Variants of an antibody Fv against a SnoaL-like domain protein

The starting design is an antibody Fv that sits across the helices and strands of a SnoaL-like domain-containing protein from Actinomycetes. All structures here are predictions, and every change in binding is a computational estimate, not a measurement.

Target sequence: MTMTTRPADLFRQGLRLLLDKDITAWVDLWDDAGVLEFPFAPEGWPKRLEGKAAVLDYLRHYPEHIDLHDFPDLEIHETTDPGRIVVEMRGVGLLVETGAPFDLTYVAVVTVADGLITHYRDYWNPLVVSPGGAADFTRSSR

Starting design: VH: QITLKESGPTLVKPTQTLTLTCTVSGFLVSDYSVHWIRQPPGKALEWLGVINGNGRTYYNAAFMSRLTITKDNSKNQVVLTMNNMDPVDTATYYCARFTMKTEAFDYWGQGTLVTVSS VL: DIQMTQSPSSLSASVGDRVTITCKASQDVVSELAWYQQKPGKAPKLLIYDASKRYTGVPDRFSGSGYGTDFTFTISSLQPEDIATYFCQQSRELPYTFGQGTKLEIK

Co-folded model of the target and the binder:
């Protein structure tokens, strides 16, 4: 009996991998040509990453900046497209450098085909980025 | 060190309201969900409900008309209120932490036996 | 609600025996299945999560397998301290539900 992977199941597996800080395994859930977008990103922040290699480069160092503890709020909505889900989620943890709380609520629209992520739109809340904002793990702290 | 501890009355009369407090140490109730689960004597565990880190609640439909879960982040406590108790509600009541990492209950309180009798 | 049915309800075995307990879900729970140990008068302890992963500090003799609706929990070599009741639990959907338990005794 082989595992049947629905988009919601793949997404939950991905969250567990992020909590384990296993970024390589998380990126292995992606299609080689998969696209990560940030539609609400303000000017100066990444808006689109094309391909698995770009996604890995973006995320490989996030555990050095964000100590992610859990996703205490998670709702996954099925859509009429069986390959697409909408996720409402809240992640909590600490910023590694300062020890300050990390607490981000956002929406993701995720498309899966053949058991792999092909498109991921991360509607993270840009209001959390103020001068000295804490949610951008893509920025150097220098 | 992570601990959860249930406190409250151990004897309740039928129709009375039960109030139990879960006191948490070692993690913030604002950062993790805390669930209430009970075990009637000799029977399976029954999930009652949850309060998430942001305060949102979900209840088992079988109990939701008489069940309320609240919390006080400053005291790091979660409170179960259950109205209109009946002898069939006699059980050991637990609070427990659920994590997305395991999708399971990794830490439990010791439990408190609540007896409902005339 | 998803019903969880365990088998057997009780069993006796000798130290060193291989013990197998099964759990059946009334609906597909994928791998969202945990196993707990509960000793008399104590709270449950998590042993296995995600059907087959050992929780931190759990001895290697405890294992789980299965997918979908049929799950197995195994103790490869029974030890005296393993006397307890064992439960499965699904976390696929609310309300989370538990098996009725398997009481394990040493002969």
């Amino acid at each position: 009996m082989t595992m049947t992977t629905r988009p919601a199941d793949l997404f939950r597996q991905g969250l567990r991998l992020l909590l384990d800080k296993d970024i390589t395994a998380w990126v292995d859930l992606w299609d080689d040509a998969g696209v990560l977008e940030f539609p609400f990103a303000p000017e100066g922040w990444p808006k689109r990453l094309e391909g698995k290699a770009a996604v890995l480069d973006y995320l490989r160092h996030y555990p050095e900046h964000i100590d992610l503890h859990d996703f205490p709020d998670l709702e996954i909505h099925e859509t009429t497209d069986p390959g697409r889900i909408v996720v409402e989620m809240r992640g909590v943890g600490l910023l590694v450098e300062t020890g300050a709380p990390f607490d981000l609520t956002y929406v993701a629209v995720v498309t899966v085909a053949d058991g792999l992520i092909t498109h991921y739109r991360d509607y993270w809340n840009p209001l959390v980025v103020s001068p000295g904002g804490a949610a951008d793990f893509t920025r150097s702290s220098r | 060190q992570i601990t959860l501890k249930e406190s409250g009355p151990t004897l309740v009369k039928p129709t009375q309201t039960l109030t139990l407090t879960c006191t948490v140490s070692g993690f913030l109730v604002s950062d993790y969900s805390v669930h209430w689960i009970r075990q009637p004597p000799g029977k399976a565990l029954e999930w009652l409900g949850v309060i998430n880190g942001n305060g949102r609640t979900y209840y088992n439909a079988a109990f939701m008309s008489r069940l309320t879960i609240t919390k006080d982040n400053s005291k790091n406590q979660v409170v179960l209120t259950m109205n209109n108790m009946d002898p069939v509600d006699t059980a050991t009541y637990y609070c427990a932490r659920f994590t997305m990492k395991t999708e399971a209950f990794d830490y439990w309180g010791q439990g408190t036996l609540v007896t409902v009798s005339s | 609600d998803i019903q969880m049915t365990q088998s057997p309800s009780s069993l006796s075995a000798s130290v060193g025996d291989r013990v197998t307990i099964t759990c059946k879900a009334s609906q597909d729970v994928v791998s969202e299945l945990a196993w707990y140990q509960q000793k008399p008068g104590k709270a449950p302890k998590l042993l296995i999560y995600d059907a087959s992963k050992r929780y931190t500090g759990v001895p290697d003799r405890f294992s789980g397998s299965g997918y979908g609706t049929d799950f197995t929990f195994t103790i490869s070599s029974l030890q005296p301290e393993d006397i307890a009741t064992y439960f499965c639990q699904q976390s696929r959907e609310l309300p989370y539900t538990f098996g009725q338990g398997t009481k394990l005794e040493i002969k």

Numbering is sequential along each chain, and antibody residues are marked heavy or light. CDR-H1 and CDR-H2 cover the target's strands. The backbone of heavy Ser30 hydrogen-bonds to target Arg90, while heavy Asp31 and Tyr32 rest against target Val92 and Asp70, respectively. Heavy Asn54 hydrogen-bonds to target Asp73, and heavy Arg56 and Tyr58 both engage target Glu75.

CDR-H3 reaches toward the helical surface. Heavy Met100 lies among target Arg12, Leu19 and Leu74, heavy Lys101 pairs with target Asp20, and heavy Glu103 pairs with target Arg16. The light chain brings a mixture of attraction and repulsion. Light Asp50 and Arg92 form salt bridges with target Arg16 and Asp9, but light Glu32, Lys53 and Arg92 each sit near a target residue of the same charge.

The first mutant, heavy Lys101→Arg in CDR-H3, is predicted to improve binding. The lysine lies against target Leu19 and forms a salt bridge with Asp20. Arginine keeps both interactions and adds a hydrogen bond to the backbone of target Leu19. Its broad guanidinium group offers more hydrogen-bond donors, which probably outweighs its closeness to the positive charge of target Lys21. This mutant becomes the baseline.

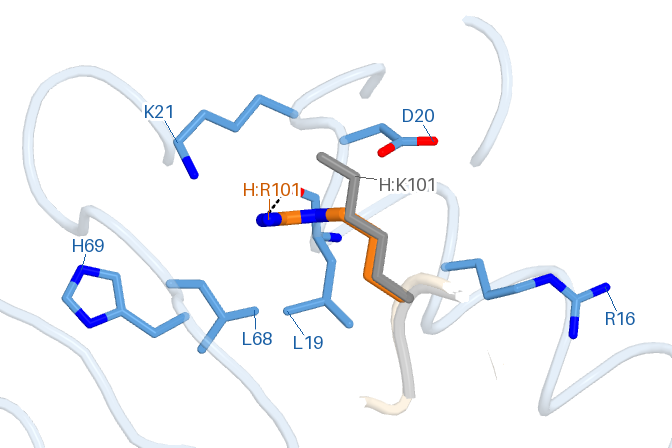
Heavy Lys101→Arg, with the old side chain in gray, the new one in orange, and target residues including Leu19, Asp20 and Lys21 in blue. Dashes in these pictures mark polar contacts in a single prediction; the description keeps to bonds found in a majority of the models.

For heavy Phe98→Pro, also in CDR-H3, the predicted effect is strongly negative. The phenylalanine only grazes target Asp70, yet with proline the complex can no longer be modelled with confidence. So little direct contact is at stake that the likely cause lies within the antibody: proline removes an aromatic side chain and a backbone NH, and may distort the base of the loop. Heavy Phe98 stays.

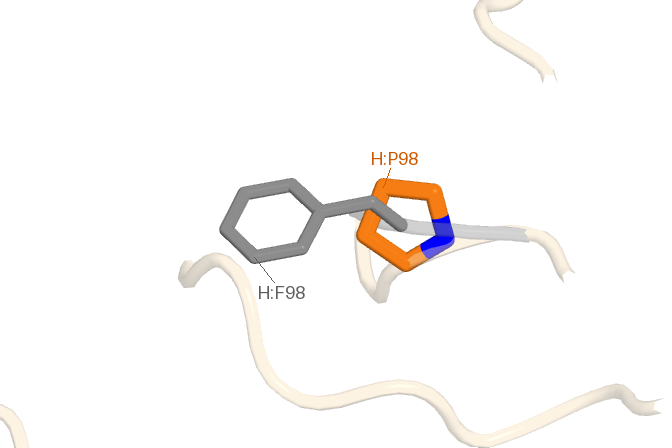
Heavy Phe98→Pro laid onto the baseline pose, with no target residue near enough to draw.

Together, heavy Thr99→Asn and Arg101→Gln are predicted to impair binding severely. In the baseline, the threonine makes marginal contact with target Asp70, and the arginine engages target Leu19 and Asp20. The mutant has no reliable placement on the target, so its contacts cannot be read. Loss of the salt bridge is a plausible cause, since glutamine is neutral, but this pair does not separate the replacements. Neither is kept.

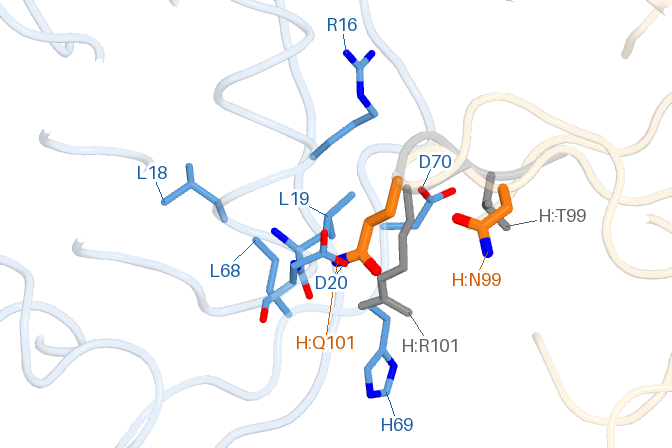
Heavy Thr99→Asn and Arg101→Gln laid onto the baseline pose, near target Leu19, Asp20 and Asp70.

In CDR-H1, heavy Asp31→Asn with Ser33→Gln has a large positive predicted effect. Heavy position 31 exchanges the salt bridge it makes with target Arg90 in the baseline for a hydrogen bond, and stays against target Val92. At heavy position 33, serine scarcely reaches target Pro72, whereas the longer glutamine hydrogen-bonds to its backbone. Elsewhere, heavy Met100 loses its packing against target Arg12. Neutral amides may suit this mix of polar and nonpolar groups, though the gain cannot be assigned to either one. Both enter the baseline.

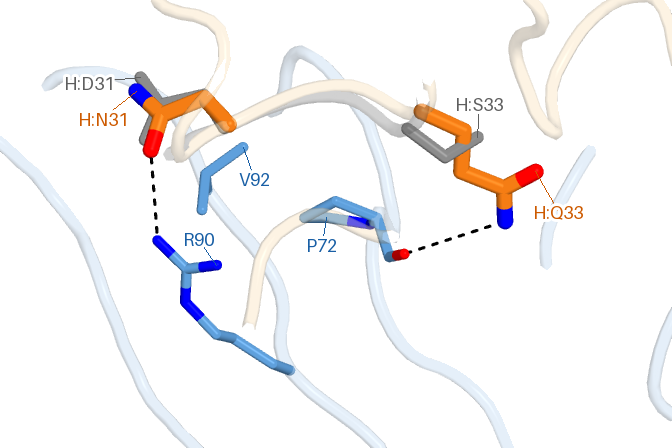
Heavy Asp31→Asn and Ser33→Gln with target Pro72, Arg90 and Val92.

Light Tyr55→Phe in CDR-L2 leaves predicted binding about the same. Neither ring is in consistent contact with the target, so the hydroxyl has no partner there to lose. The salt bridge between light Asp50 and target Arg16 drops out, and light Arg92 comes near target Arg12, without a clear net cost. The baseline keeps its tyrosine.

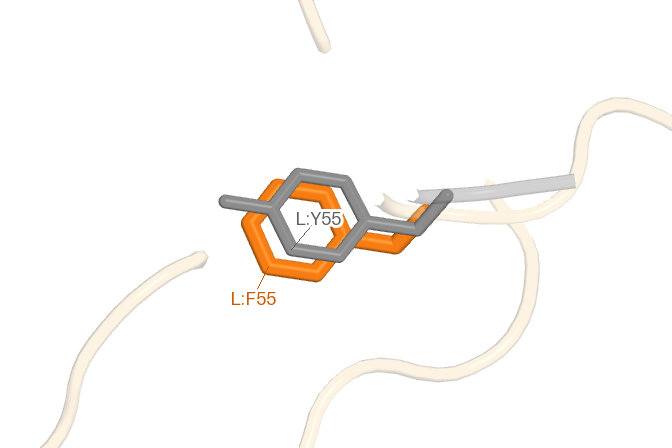
Light Tyr55→Phe, with no target residue near enough to draw.

The mutant carrying heavy Asn31→Pro and Tyr32→Arg is predicted to impair binding greatly. Proline gives up the hydrogen bond to target Arg90 and keeps only a faint touch on Val92. Arginine replaces the tyrosine's packing against target Asp70 with a salt bridge. The backbone hydrogen bond to target Arg90 also shifts from heavy Ser30 to heavy Gly53. The new charge pair apparently cannot make up for a disturbed CDR-H1, the missing aromatic ring, or both. The baseline stands.

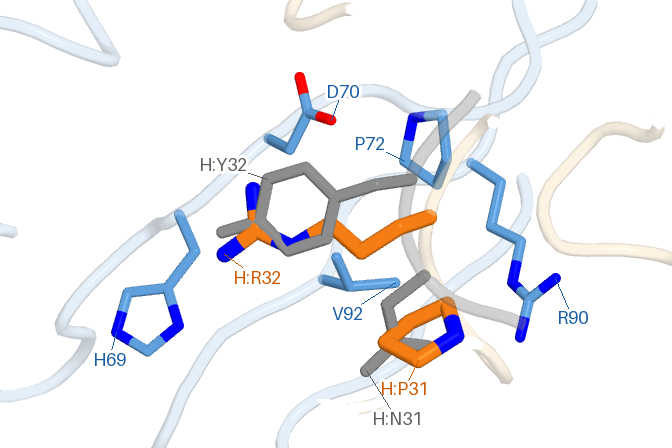
Heavy Asn31→Pro and Tyr32→Arg near target Asp70, Pro72, Arg90 and Val92.

With heavy Asn31→Tyr and Arg101→Tyr, the predicted effect is negative. Heavy Tyr31 still lies on target Val92 but lacks the hydrogen bond to Arg90. Heavy Tyr101 spreads over target Arg16, Leu19 and Asp20, hydrogen-bonds to that aspartate, and uses its backbone to bond to target Arg16 and Asp70. The salt bridge is gone, however, and heavy Met100 comes away from target Leu74. The broader contact seems not to repay these losses, although either replacement could be responsible. Both are dropped.

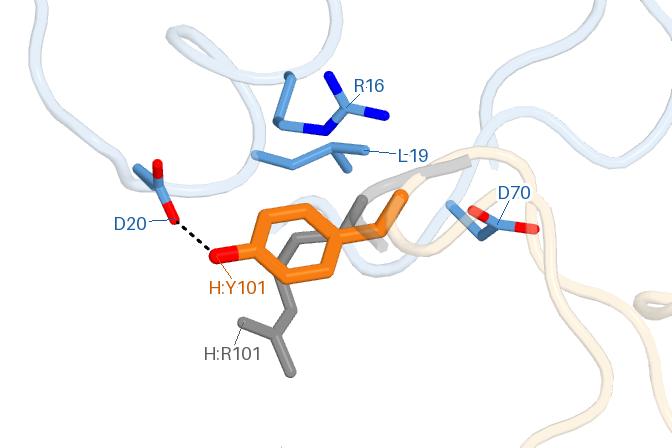
Heavy Arg101→Tyr with target Arg16, Leu19, Asp20 and Asp70.

In CDR-H2, heavy Gly53→Ala plus Asn54→Ser is predicted to impair binding sharply. Alanine leans on target Pro72 but loses the glycine's backbone hydrogen bond to target Asp73. Serine preserves the asparagine's hydrogen bonds to that aspartate without its packing. Heavy Met100 regains target Arg12, and the heavy Arg101 backbone bonds to target Asp70, but these do not compensate. The turn may need glycine's conformational freedom, or more bulk than serine supplies next to it. Neither replacement is carried forward.

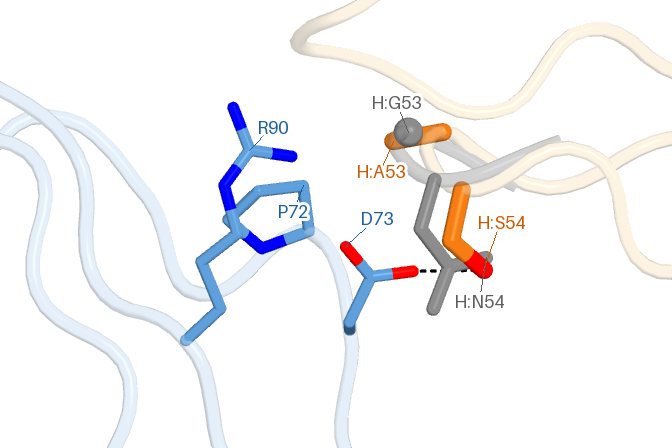
Heavy Gly53→Ala and Asn54→Ser with target Pro72, Asp73 and Arg90.

The predicted effect of heavy Arg56→Lys in CDR-H2 is neutral. Both side chains form a salt bridge with target Glu75, which suggests that either positive group serves here. Target Arg12 gains contacts with heavy Met100 and light Glu32, but also comes near the like-charged light Arg92. Arginine remains in the baseline.

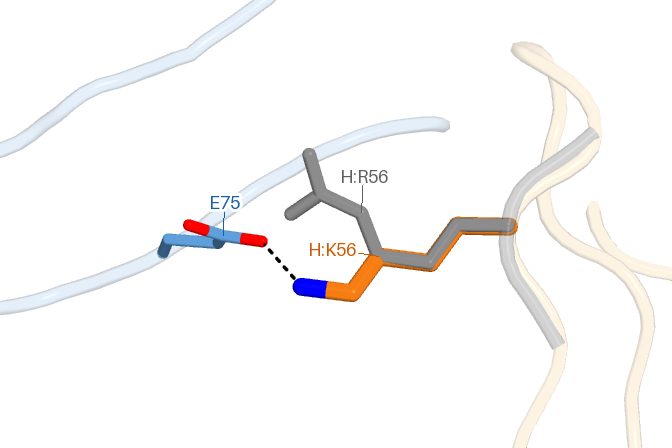
Heavy Arg56→Lys beside target Glu75.

Heavy Thr99→Ser in CDR-H3 makes little difference to predicted binding. Serine turns a marginal contact with target Asp70 into a hydrogen bond, while heavy Gln33 loses its bond to the backbone of target Pro72. The gain and loss may simply cancel, and threonine is retained.

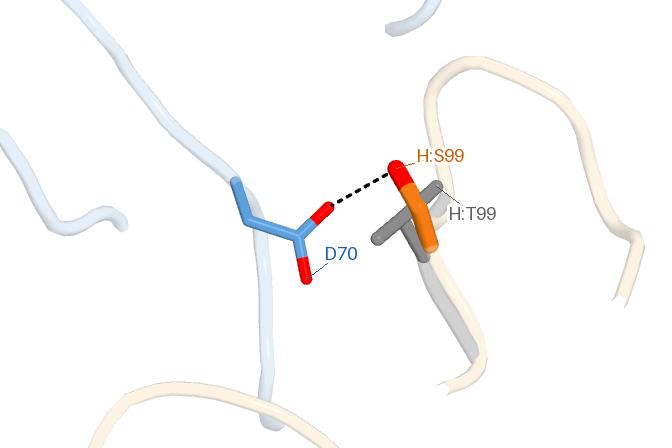
Heavy Thr99→Ser beside target Asp70.

Light Glu32→Leu, in CDR-L1, is predicted to improve binding. The glutamate holds a negative charge close to target Asp9, whereas leucine is uncharged and only brushes target Arg12 and Arg16. Relief of repulsion is therefore a likelier explanation than packing by the leucine itself. Elsewhere, heavy Glu103 settles against target Arg12 and heavy Arg56 against target Glu75. The backbone of target Pro72 now bonds to the heavy Gly53 backbone in place of heavy Gln33. The leucine joins the baseline.

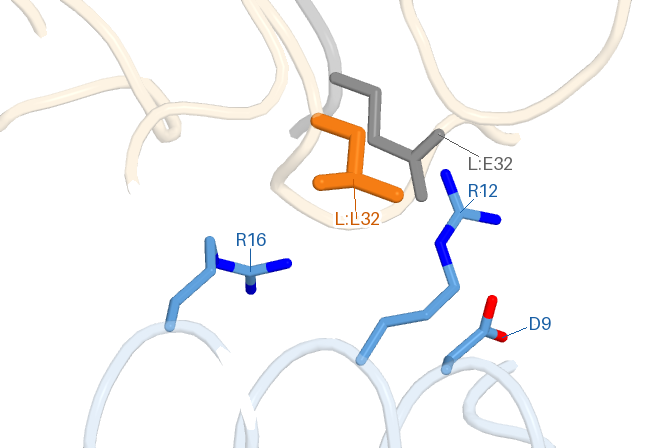
Light Glu32→Leu with target Asp9, Arg12 and Arg16.

On its own, heavy Thr99→Asn leaves predicted binding essentially unchanged. The threonine now rests against target Asp70, and asparagine loosens that contact. Light Asp28 also loses a hydrogen bond to target Thr4. This tolerance points to heavy Arg101→Gln as the likelier source of trouble in the earlier pair, although the baseline has changed since then. Heavy Thr99 stays.

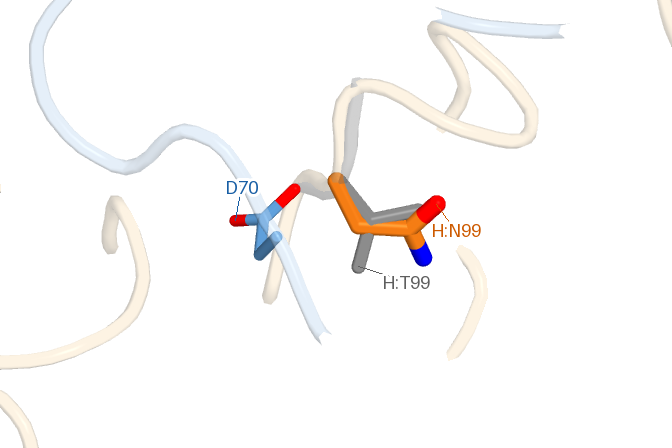
Heavy Thr99→Asn beside target Asp70.

For heavy Asn54→Tyr in CDR-H2, the predicted effect is about neutral. Tyrosine loses the side-chain hydrogen bond to target Asp73 but keeps the backbone bond and the packing. It also lies against target Arg90 and hydrogen-bonds to Thr105, while heavy Arg101 loses its packing against target Asp20. The exchange appears to be even, so the baseline is unchanged.

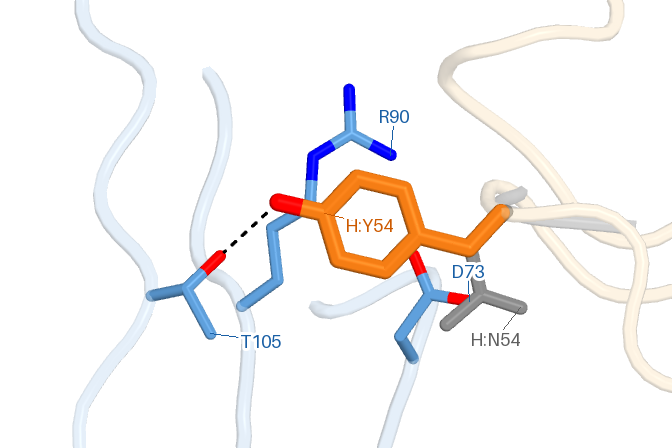
Heavy Asn54→Tyr with target Asp73, Arg90 and Thr105.

Heavy Asn31→Arg in CDR-H1 is predicted neither to improve nor to impair binding appreciably. Arginine stays on target Val92, hydrogen-bonds to the backbones of target Gly93 and Phe102, and forms a salt bridge with target Asp103. Against this, the hydrogen bond to target Arg90 gives way to a close approach of positive charges, and heavy Arg101 again packs less against target Asp20. These costs may offset the longer reach. Asparagine is kept.

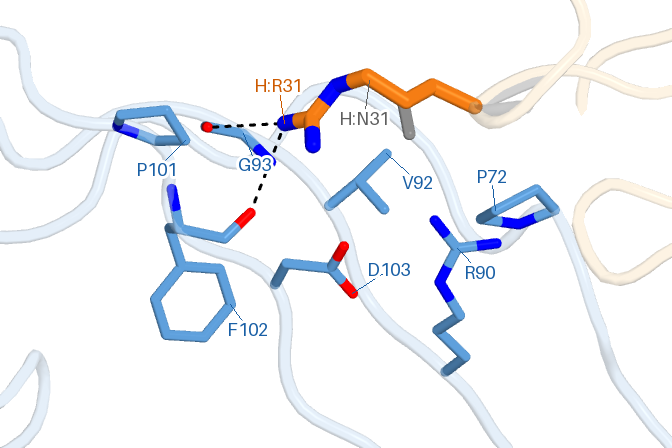
Heavy Asn31→Arg near target Arg90, Val92, Gly93, Phe102 and Asp103.

The best design overall carries heavy Asp31→Asn, Ser33→Gln and Lys101→Arg together with light Glu32→Leu. It is predicted to bind far better than the start, and its interface is modelled with confidence.

Final design: VH: QITLKESGPTLVKPTQTLTLTCTVSGFLVSNYQVHWIRQPPGKALEWLGVINGNGRTYYNAAFMSRLTITKDNSKNQVVLTMNNMDPVDTATYYCARFTMRTEAFDYWGQGTLVTVSS VL: DIQMTQSPSSLSASVGDRVTITCKASQDVVSLLAWYQQKPGKAPKLLIYDASKRYTGVPDRFSGSGYGTDFTFTISSLQPEDIATYFCQQSRELPYTFGQGTKLEIK

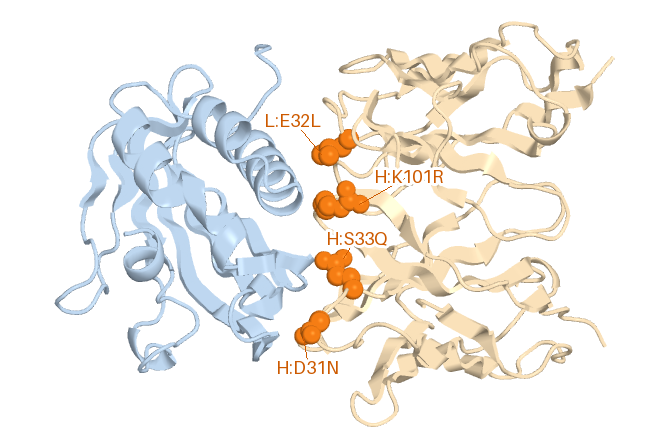
The whole final complex, with the target in pale blue, the antibody in pale orange, and side chains that differ from the start as orange spheres.

On the target's helical surface, the predictions favor matched charges. Arginine is preferred at heavy position 101, where it lies over target Leu19 and pairs with Asp20. Heavy Glu103 meets target Arg12 and Arg16, and light Asp50 also meets Arg16, while the nonpolar heavy Met100 rests on target Phe71 and Leu74. These last three antibody positions are not varied, so their roles rest on the modelled contacts alone. At light position 32, near target Asp9, uncharged leucine is favored over an acid.

Along the strands, the predictions favor the amide pair heavy Asn31 and Gln33 around heavy Tyr32, facing target Asp70, Pro72, Arg90 and Val92. Arginine does about as well at heavy position 31. They also favor heavy Gly53 followed by a residue large enough to lie against target Asp73, either asparagine or tyrosine, and a positive side chain at heavy position 56 for target Glu75. Heavy position 99 accepts threonine, serine or asparagine.

The predictions argue against proline at heavy position 98. They also disfavor the paired replacements that remove the charge at heavy 101, put proline and arginine at heavy 31 and 32, or put alanine and serine at heavy 53 and 54. Extra contacts alone do not ensure better predicted binding, particularly when they displace an existing hydrogen bond or salt bridge.